The target is CutC, a PF03932 family protein from Pseudomonadota.

Target sequence: MAEREPEKNDSGLLEVCVDSVAGLEAAIAGGADRIELCAALDCGGLTPTSGLMQRAAQAPIPVFAMIRPRAGSFVFSTDEVAVMVADIKAARQAGLSGVVLGASLPDGRLDLEVLGKLTAVVSGLAMTLHRAFDLVPDFEQALEQAIALGFGRILTSGGAQSVVAGFDRLTSLSRAADGRIVIMPGGGLRPDRIAPFWQAGLREFHASCSVPIEADPVLVEFGFARAGQMQTDSDVVRRLAEAIGKCRTLP

Starting minibinder sequence: MSKLLKLIEEAVNEADEEGGAGEGSSDSYDALVSFIENSPYYEKNGADLYDDEEEQERFLKILARLAKVAYKSLSAEQRAKIKAEIKAN

The two are predicted to dock like this:
């Protein structure tokens, strides 16, 4: 199978991750260009239910499903890989536009056997490599591996806790990618920080665009909610989309 | 020679035609040797996960592309050893 060229977006693109119908609607209302659909964003995002996938497929913008069967490490067993394969097929059957994948060996290197199996069954969906990439010991090697696997983009904070701390790596990765794969910064992205990333050549941006909301104290006591729970906010989405849009006028 | 080994051989020959050897990498070299030695396993691996023969073949082609990535980092001496390893299996 011939390797696909990554999608180029010179006008800028905002991807918002969400884990509920309310979040999905807020992201769309605020002007998101693409959705990363998850469950349980409080642990970094898990595979959304098939019902949420079906609802999100009706969205007027592309939706990519997270494929991550449980919290914790990205080191998956044979049975967990089988679950992930079934979930990729569920995303395809729901009519989604893409999937978000990642798998690691215990030392942080990309698990090429598992990723090979997963990408082999994607069958026409777009693919993002998620922040398992931030854990790799050799970023240049992992970049070439992601390209060979057929990923169209990598979601990364540059191997740091946040995109600001990882800025130099993000710039180096973007240059090394040389248009073969999109480097998409994510992890602590703020509207007032977009311009430097844009000037460095980055065009796709990822954020939760979330704010803290007050959780019912009884629900927190019983373990059904968390203090400091976050929810996607359409005004934050709008501000970030506007910040990206303003960069189009930069020289 | 197995189907995967033929795909790997084609991929490494393409890399040689594209230009000079890398600086060398013991990690990439060891990974390639293991890949080649276990090619029969990879040809059968995950058969029950795939809907059809096309998905399985896509998996093998992906593996060969990954082998090419590893091969490109190898020195000329390491590349010669890998080609000998392919022939020996």
């Amino acid at each position: 199978m011939a390797e696909r060229e990554p999608e180029k977006n010179d006008s800028g693109l905002l991807e918002v991750c969400v884990d509920s119908v309310a979040g999905l609607e807020a992201a769309i209302a605020g002007g998101a260009d693409r959705i990363e659909l998850c469950a349980a964003l409080d642990c970094g995002g898990l595979t959304p239910t098939s019902g949420l996938m079906q609802r999100a497929a009706q969205a007027p913008i592309p939706v990519f499903a997270m494929i991550r069967p449980r919290a914790g490490s990205f080191v998956f067993s044979t049975d967990e890989v089988a679950v992930m394969v079934a979930d990729i097929k569920a995303a395809r059957q729901a009519g989604l536009s893409g999937v978000v994948l990642g798998a690691s060996l215990p030392d942080g290197r990309l698990d090429l056997e598992v990723l090979g199996k997963l990408t082999a069954v994607v069958s026409g969906l777009a693919m993002t490599l998620h922040r398992a990439f931030d854990l790799v010991p050799d970023f240049e090697q992992a970049l070439e591996q992601a390209i060979a696997l057929g990923f169209g983009r990598i979601l990364t904070s540059g191997g740091a806790q946040s995109v600001v701390a990882g800025f130099d790596r993000l710039t180096s990765l973007s240059r090394a990618a040389d248009g073969r794969i999109v480097i998409m910064p994510g992890g602590g992205l703020r509207p007032d920080r977009i311009a430097p990333f844009w000037q460095a050549g980055l065009r796709e941006f990822h954020a939760s665009c979330s704010v803290p909301i007050e959780a019912d104290p009884v629900l927190v006591e019983f373990g059904f909610a968390r203090a400091g729970q976050m929810q996607t906010d359409s005004d934050v989405v709008r501000r970030l989309a506007e910040a990206i849009g303003k960069c189009r006028t930069l020289p | 020679m197995s189907k995967l080994l033929k795909l790997i051989e084609e991929a490494v020959n393409e890399a040689d035609e594209e230009g000079g050897a890398g600086e060398g990498s013991s990690d990439s070299y060891d990974a390639l040797v293991s890949f080649i030695e276990n090619s029969p396993y990879y040809e059968k691996n995950g058969a029950d996960l795939y809907d059809d023969e096309e998905e399985q073949e896509r998996f093998l082609k992906i593996l060969a592309r990954l082998a090419k990535v590893a091969y490109k980092s190898l020195s000329a001496e390491q590349r010669a050893k890998i080609k000998a390893e392919i022939k020996a299996n």

All structures and all shifts in binding described here come from computation, not from experiment.

## Mutant 1: positions 49, 50 and 59

The starting design, the first parent sequence, receives Leu49→Gln + Tyr50→Phe + Phe59→Lys. Leu49, in binder helix 2, touches target Ala82 and makes a backbone hydrogen bond with Lys89. The binder's loop residue Tyr50 rests on target Val121, and Phe59, in helix 3, covers target Gly116 and Lys117.

The mutant underperforms in silico by a wide margin, and no reliable binding mode emerges. Glycine leaves room for a flat ring to lie against the target helix. Lysine probably fills that space poorly and brings positive charge toward target Lys117, though the other changes may contribute.

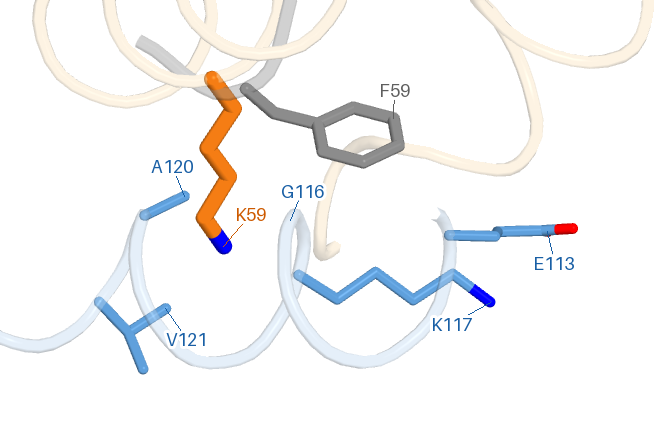
Phe59→Lys overlaid on the parent's pose near target Gly116 and Lys117, with the old side chain gray, the new one orange and target residues blue. In every panel, a dashed line is a polar contact in that particular model; the discussion ignores those that don't recur across predictions.

## Mutant 2: positions 55, 66 and 69

Glu55→His + Leu66→Ile + Val69→Asp alters binder helix 3. Glu55 lies against target Val121, Leu66 against Leu112, Gln145 and Leu149, and Val69 against Glu144.

In silico this combination greatly underperforms the parent sequence, and its placement is uncertain. Aspartate could be repelled by target Glu144, while isoleucine, branched close to the backbone, may fit less well than leucine.

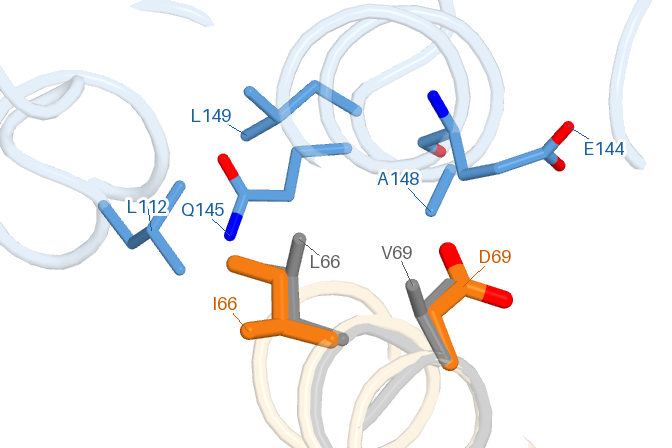
Leu66→Ile and Val69→Asp overlaid on the parent's pose, with target Leu112, Glu144 and Leu149.

## Mutant 3: positions 51 and 65

The changes are Asp51→Ala + Arg65→Gly. The binder's loop residue Asp51 forms salt bridges with target Lys89 and Arg92, and Arg65 hydrogen-bonds to the backbone of target Ala148.

The mutant underperforms in silico. Ala51 has no lasting contact, and Gly65 only grazes target Ala148. Binder Tyr50 gains a hydrogen bond to the target Lys117 backbone, while binder Asn45 loses one to Glu113. The missing polar links are a likely cause, and glycine may also loosen helix 3.

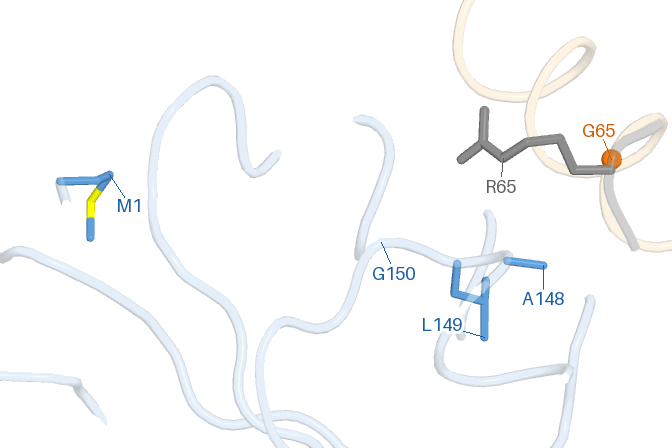
Arg65→Gly beside target Ala148, Leu149 and Gly150.

## Mutant 4: positions 49 and 66

Leu49→Phe + Leu66→His replaces the binder leucine at target Ala82 and the one among target Leu112, Gln145 and Leu149.

The pair underperforms heavily in silico, with no well-defined complex. Rigid rings may fit badly in spaces that suit leucine, and histidine adds polar atoms to a largely hydrophobic patch.

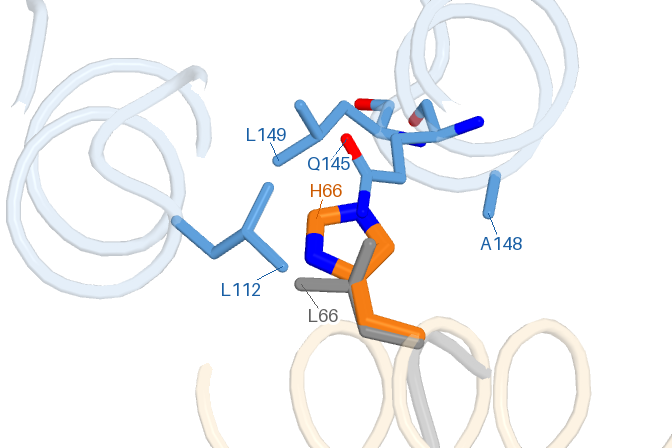
Leu66→His overlaid on the parent's pose among target Leu112, Gln145 and Leu149.

## Mutant 5: positions 51, 65 and 66

Asp51→Asn + Arg65→Glu + Leu66→Met affects the binder's salt bridges to target Lys89 and Arg92, its hydrogen bond to Ala148 and its packing around Leu149.

Again the mutant underperforms severely in silico and cannot be placed with confidence. Asparagine lacks aspartate's charge, and glutamate cannot donate a hydrogen bond to a backbone carbonyl as arginine can. Either could matter, as could methionine's different shape.

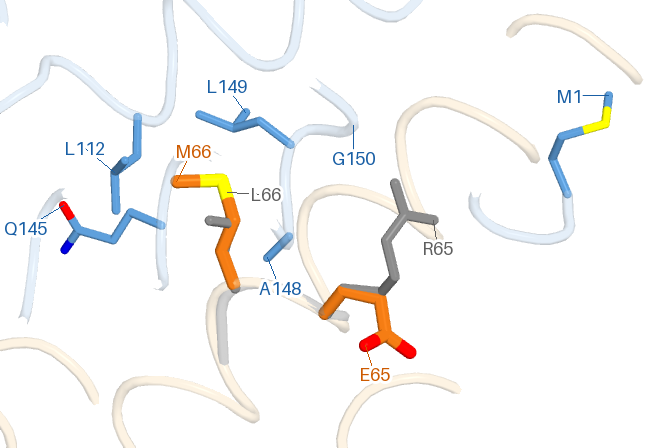
Leu66→Met and Arg65→Glu overlaid on the parent's pose near target Leu112, Ala148 and Leu149.

## Mutant 6: positions 49 and 59

In Leu49→Lys + Phe59→Ser, the outgoing binder residues are those touching target Ala82 and Lys89, and Gly116 and Lys117, respectively.

This mutant underperforms in silico by a large amount, leaving its docking unresolved. Serine is probably too small to replace the ring, and lysine introduces positive charge near the target's own lysines.

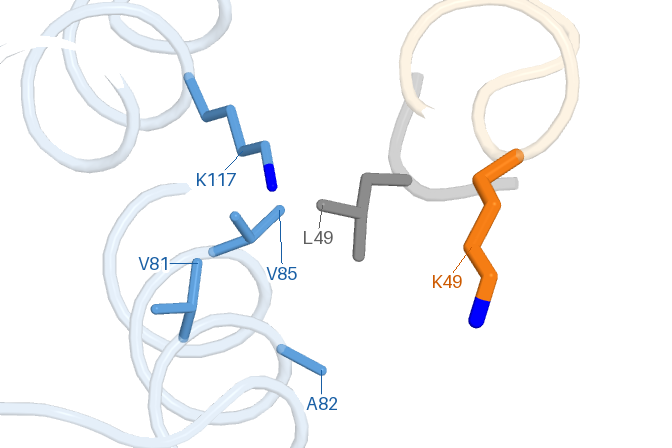
Leu49→Lys overlaid on the parent's pose near target Ala82, Val85 and Lys117.

## Mutant 7: positions 55 and 62

Glu55→Asp + Ile62→Met keeps the chemical class of both binder residues. Glu55 touches target Val121, and Ile62 sits on target Thr119 and Ala120.

The result greatly underperforms the parent sequence in silico, with no dependable orientation. Shape may matter here as much as class, since aspartate has a shorter reach and methionine is longer and more flexible than isoleucine.

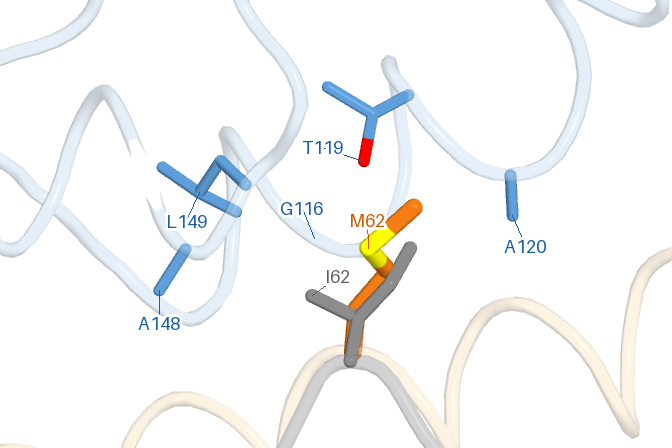
Ile62→Met beside target Thr119 and Ala120.

## Mutant 8: positions 49 and 69

Leu49→His + Val69→Ile alters the binder's contacts with target Ala82 and Glu144, toward opposite ends of the interface.

In silico the mutant underperforms badly, and the model settles on no trustworthy complex. Histidine may be too polar or rigid for the surface around target Ala82, but isoleucine's added bulk cannot be excluded as a cause.

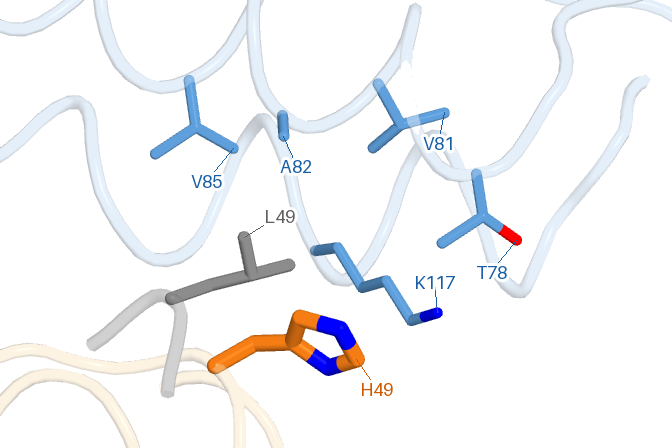
Leu49→His near target Val81, Ala82 and Val85.

## Mutant 9: positions 65 and 69

Arg65→Tyr + Val69→His puts rings on successive turns of binder helix 3. Arg65 bonds to the target Ala148 backbone, and Val69 touches target Glu144.

The mutant underperforms sharply in silico, and its position remains in doubt. The rings may crowd the target helix, and tyrosine is unlikely to reproduce arginine's flexible reach.

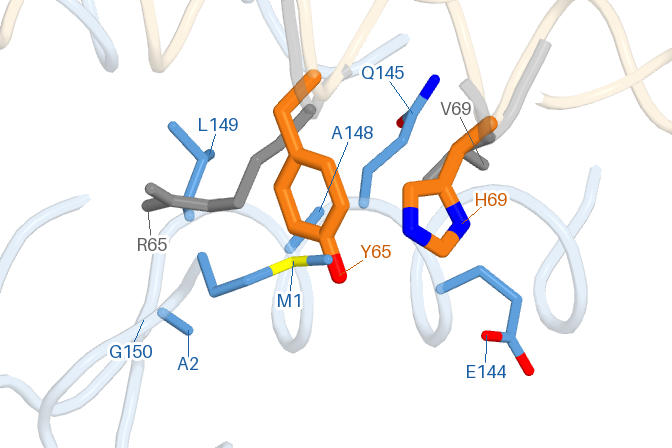
Arg65→Tyr and Val69→His opposite target Glu144, Gln145 and Ala148.

## Mutant 10: positions 65 and 66

Arg65→Asn + Leu66→Val shortens the binder side chains that reach target Ala148 and the Leu112, Gln145 and Leu149 patch.

This pair also underperforms by far in silico, without a credible binding mode. Both replacements may fall short of their partners, and both favor helices less than the originals do.

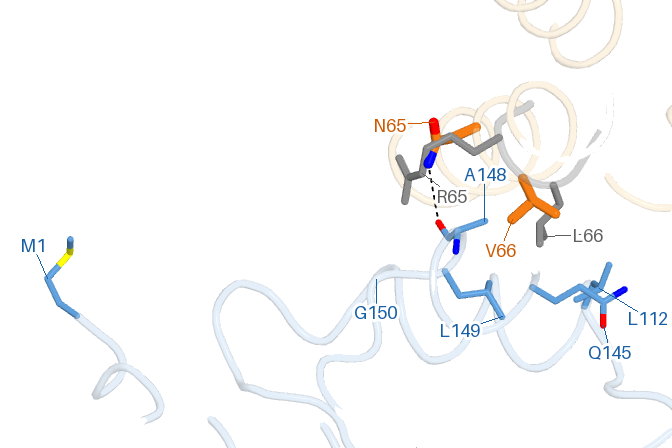
Leu66→Val and Arg65→Asn near target Leu112, Ala148 and Leu149.

## Mutant 11: positions 40, 45 and 73

The changes are Pro40→Glu + Asn45→Glu + Ser73→Phe. In binder helix 2, Asn45 hydrogen-bonds to target Glu113 and Lys117. Neither Pro40, in the same helix, nor Ser73, in helix 3, touches the target consistently.

The mutant outperforms in silico and becomes the parent sequence. Phe73 lies across target Glu140, Gln141 and Glu144, whose side-chain carbons can support a ring. Glu45 packs against target Lys117 and forms a salt bridge with it, despite sitting near the like-charged Glu113. Glu40 makes no steady contact.

Elsewhere, binder Asp27 gains packing and a salt bridge with target Arg109, Ser28 bonds to target Gln141, and Tyr41 loses its bond to target Glu113. The broader interface plausibly explains the gain, but no single change can be credited.

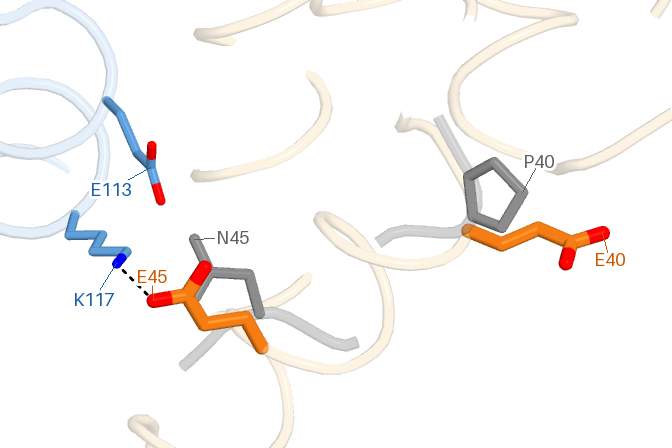
Asn45→Glu and Pro40→Glu, shown with target Glu113 and Lys117.

## Mutant 12: positions 59 and 73

Phe59→Gln + Phe73→Asn exchanges binder rings for amides. Phe59 covers target Gly116 and Lys117, and Phe73 covers target Glu140, Gln141 and Glu144.

Against the new parent sequence, the mutant underperforms greatly in silico and has no convincing placement. Amides probably cannot supply the same broad nonpolar faces, although the two losses cannot be separated.

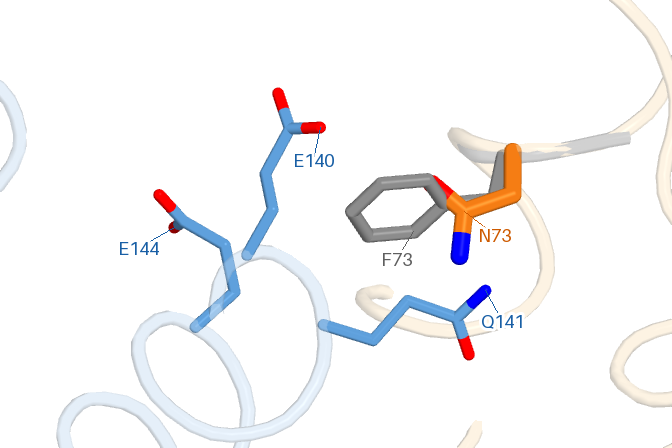
Phe73→Asn overlaid on the parent's pose beside target Glu140, Gln141 and Glu144.

## Mutant 13: positions 51, 59 and 73

Asp51→Gln + Phe59→Glu + Phe73→Ser replaces the same binder rings, along with the aspartate paired with target Lys89.

It underperforms steeply in silico, with an ill-defined complex. Glutamate at 59 could in principle pair with target Lys117, but any such benefit appears too small to offset the lost rings and the lost charge at 51.

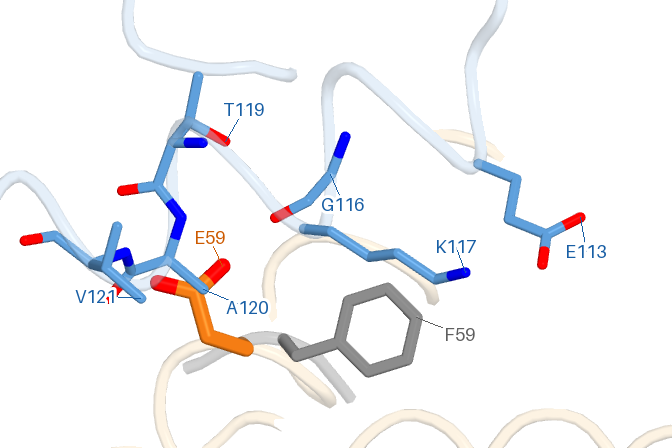
Phe59→Glu overlaid on the parent's pose near target Glu113, Gly116 and Lys117.

## Mutant 14: positions 34 and 46

Ser34→Arg + Gly46→Pro alters residues of binder helix 2 that have no regular contact with the target.

The mutant outperforms the parent sequence in silico and takes its place. Neither new residue touches the target steadily, so contacts do not explain the result. Proline might restrict the backbone usefully, or arginine might stabilize the helix, but both ideas are conjecture.

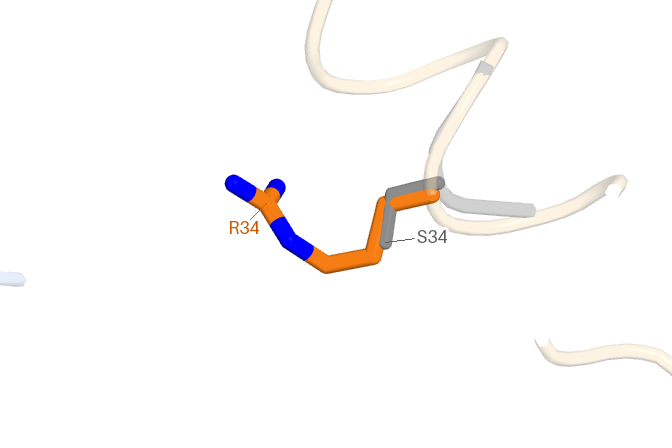
Ser34→Arg, with no target residue close enough to be drawn.

## Mutant 15: positions 27, 55 and 62

Next comes Asp27→Ser + Glu55→Lys + Ile62→Thr. Binder Asp27 pairs with target Arg109, Glu55 now pairs with target Lys89 while touching Val121, and Ile62 rests on target Thr119 and Ala120.

In silico the mutant underperforms. Ser27 only brushes target Arg109 and Gln141, Lys55 sits near the like-charged target Arg92, and Thr62 packs against target Leu149 instead. Binder Asp51 also loses its hold on Lys89. Poorer charge matching is a likely contributor.

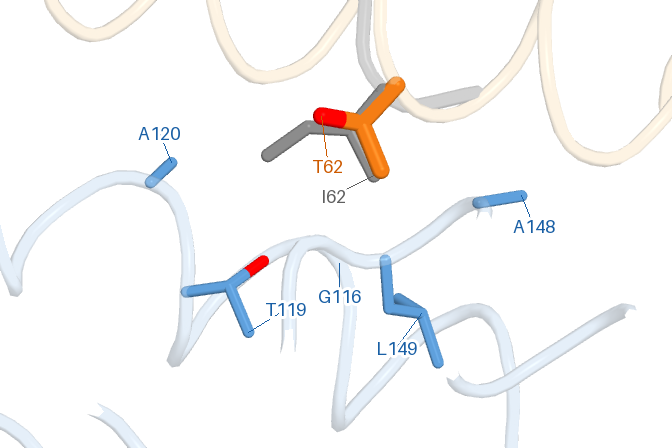
Ile62→Thr among target Thr119, Ala120 and Leu149.

## Mutant 16: positions 35 and 69

In Phe35→Met + Val69→Ile, the binder's helix 2 residue Phe35 starts out against target Leu112, and Val69 against target Glu144.

The mutant underperforms in silico by a wide margin. Ile69 keeps its contact, but Met35 has no steady one. Binder Ser25 loses a hydrogen bond to target Gln141, and Asp27 leaves target Arg109. The ring may help position this stretch of the binder, though Val69→Ile, also present in mutant 8, could share responsibility.

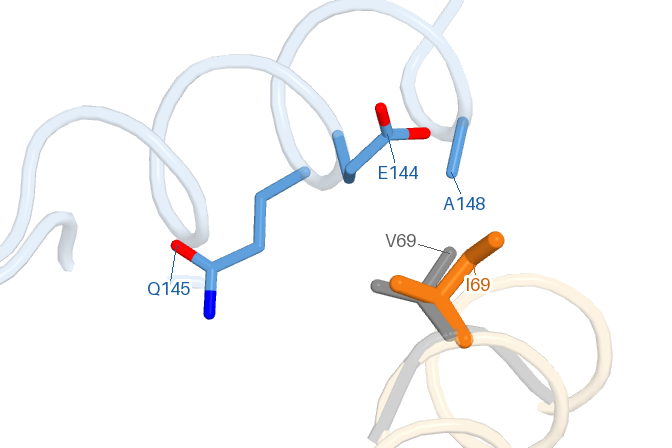
Val69→Ile beside target Glu144, Gln145 and Ala148.

## Mutant 17: positions 49 and 63

The changes are Leu49→Met + Leu63→Met. Binder Leu49 now touches target Ala82, Val85 and Lys117 and keeps its backbone bond with Lys89. Leu63, in binder helix 3, scarcely reaches target Leu112.

The mutant performs on a par with the parent sequence in silico and is not carried forward. Met49 packs against target Val81 and Lys117 with the backbone bond intact, and Met63 meets target Glu113. Binder Glu55 loses its salt bridge to Lys89. Flexible, nonpolar methionine seems to adapt at 49, with gains and losses roughly balancing.

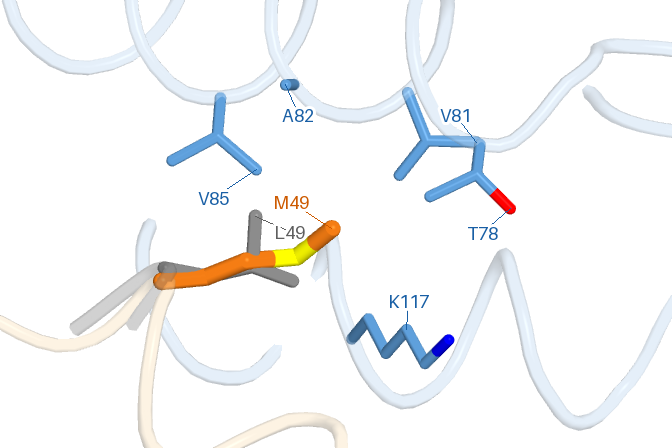
Leu49→Met near target Val81, Ala82, Val85 and Lys117.

## What the predictions favor

The best design is mutant 14, carrying Ser34→Arg + Pro40→Glu + Asn45→Glu + Gly46→Pro + Ser73→Phe. It far outperforms the starting design in silico, and its interface is predicted with confidence.

Final sequence: MSKLLKLIEEAVNEADEEGGAGEGSSDSYDALVRFIENSEYYEKEPADLYDDEEEQERFLKILARLAKVAYKFLSAEQRAKIKAEIKAN

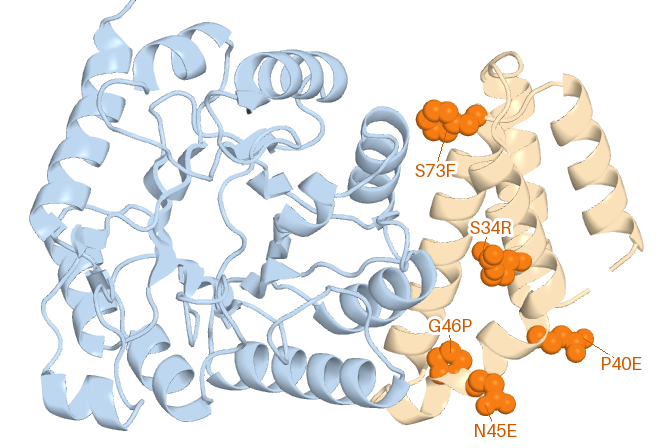
The final complex, with the target pale blue, the binder pale orange and the side chains that differ from the start as orange spheres.

Every mutant combines changes, so preferences at single positions remain inferences. The predictions favor a nonpolar face on binder helix 3: Phe59 over target Gly116 and Lys117, Ile62 on Thr119 and Ala120, Leu66 against Leu112 and Leu149, compact Val69 at Glu144, and Phe73 along Glu140, Gln141 and Glu144. From helix 2, they favor Phe35 against target Leu112 and leucine or methionine at 49.

Around this packing, acidic binder residues suit the target's basic ones, with Asp51 and Glu55 at the Lys89 and Arg92 patch and Asp27 at Arg109. Binder Tyr50, Arg58 and Arg65 hydrogen-bond to the target backbone, Tyr42 to Glu113, and Ser25 and Ser28 to Gln141.

The predictions argue against polar residues at 49 and 59, against removing or reversing those negative charges, and against shortening Arg65. Even conservative changes at 62, 66 and 69 appear only in mutants that underperform, so these shapes are best kept while positions outside the existing contacts are explored.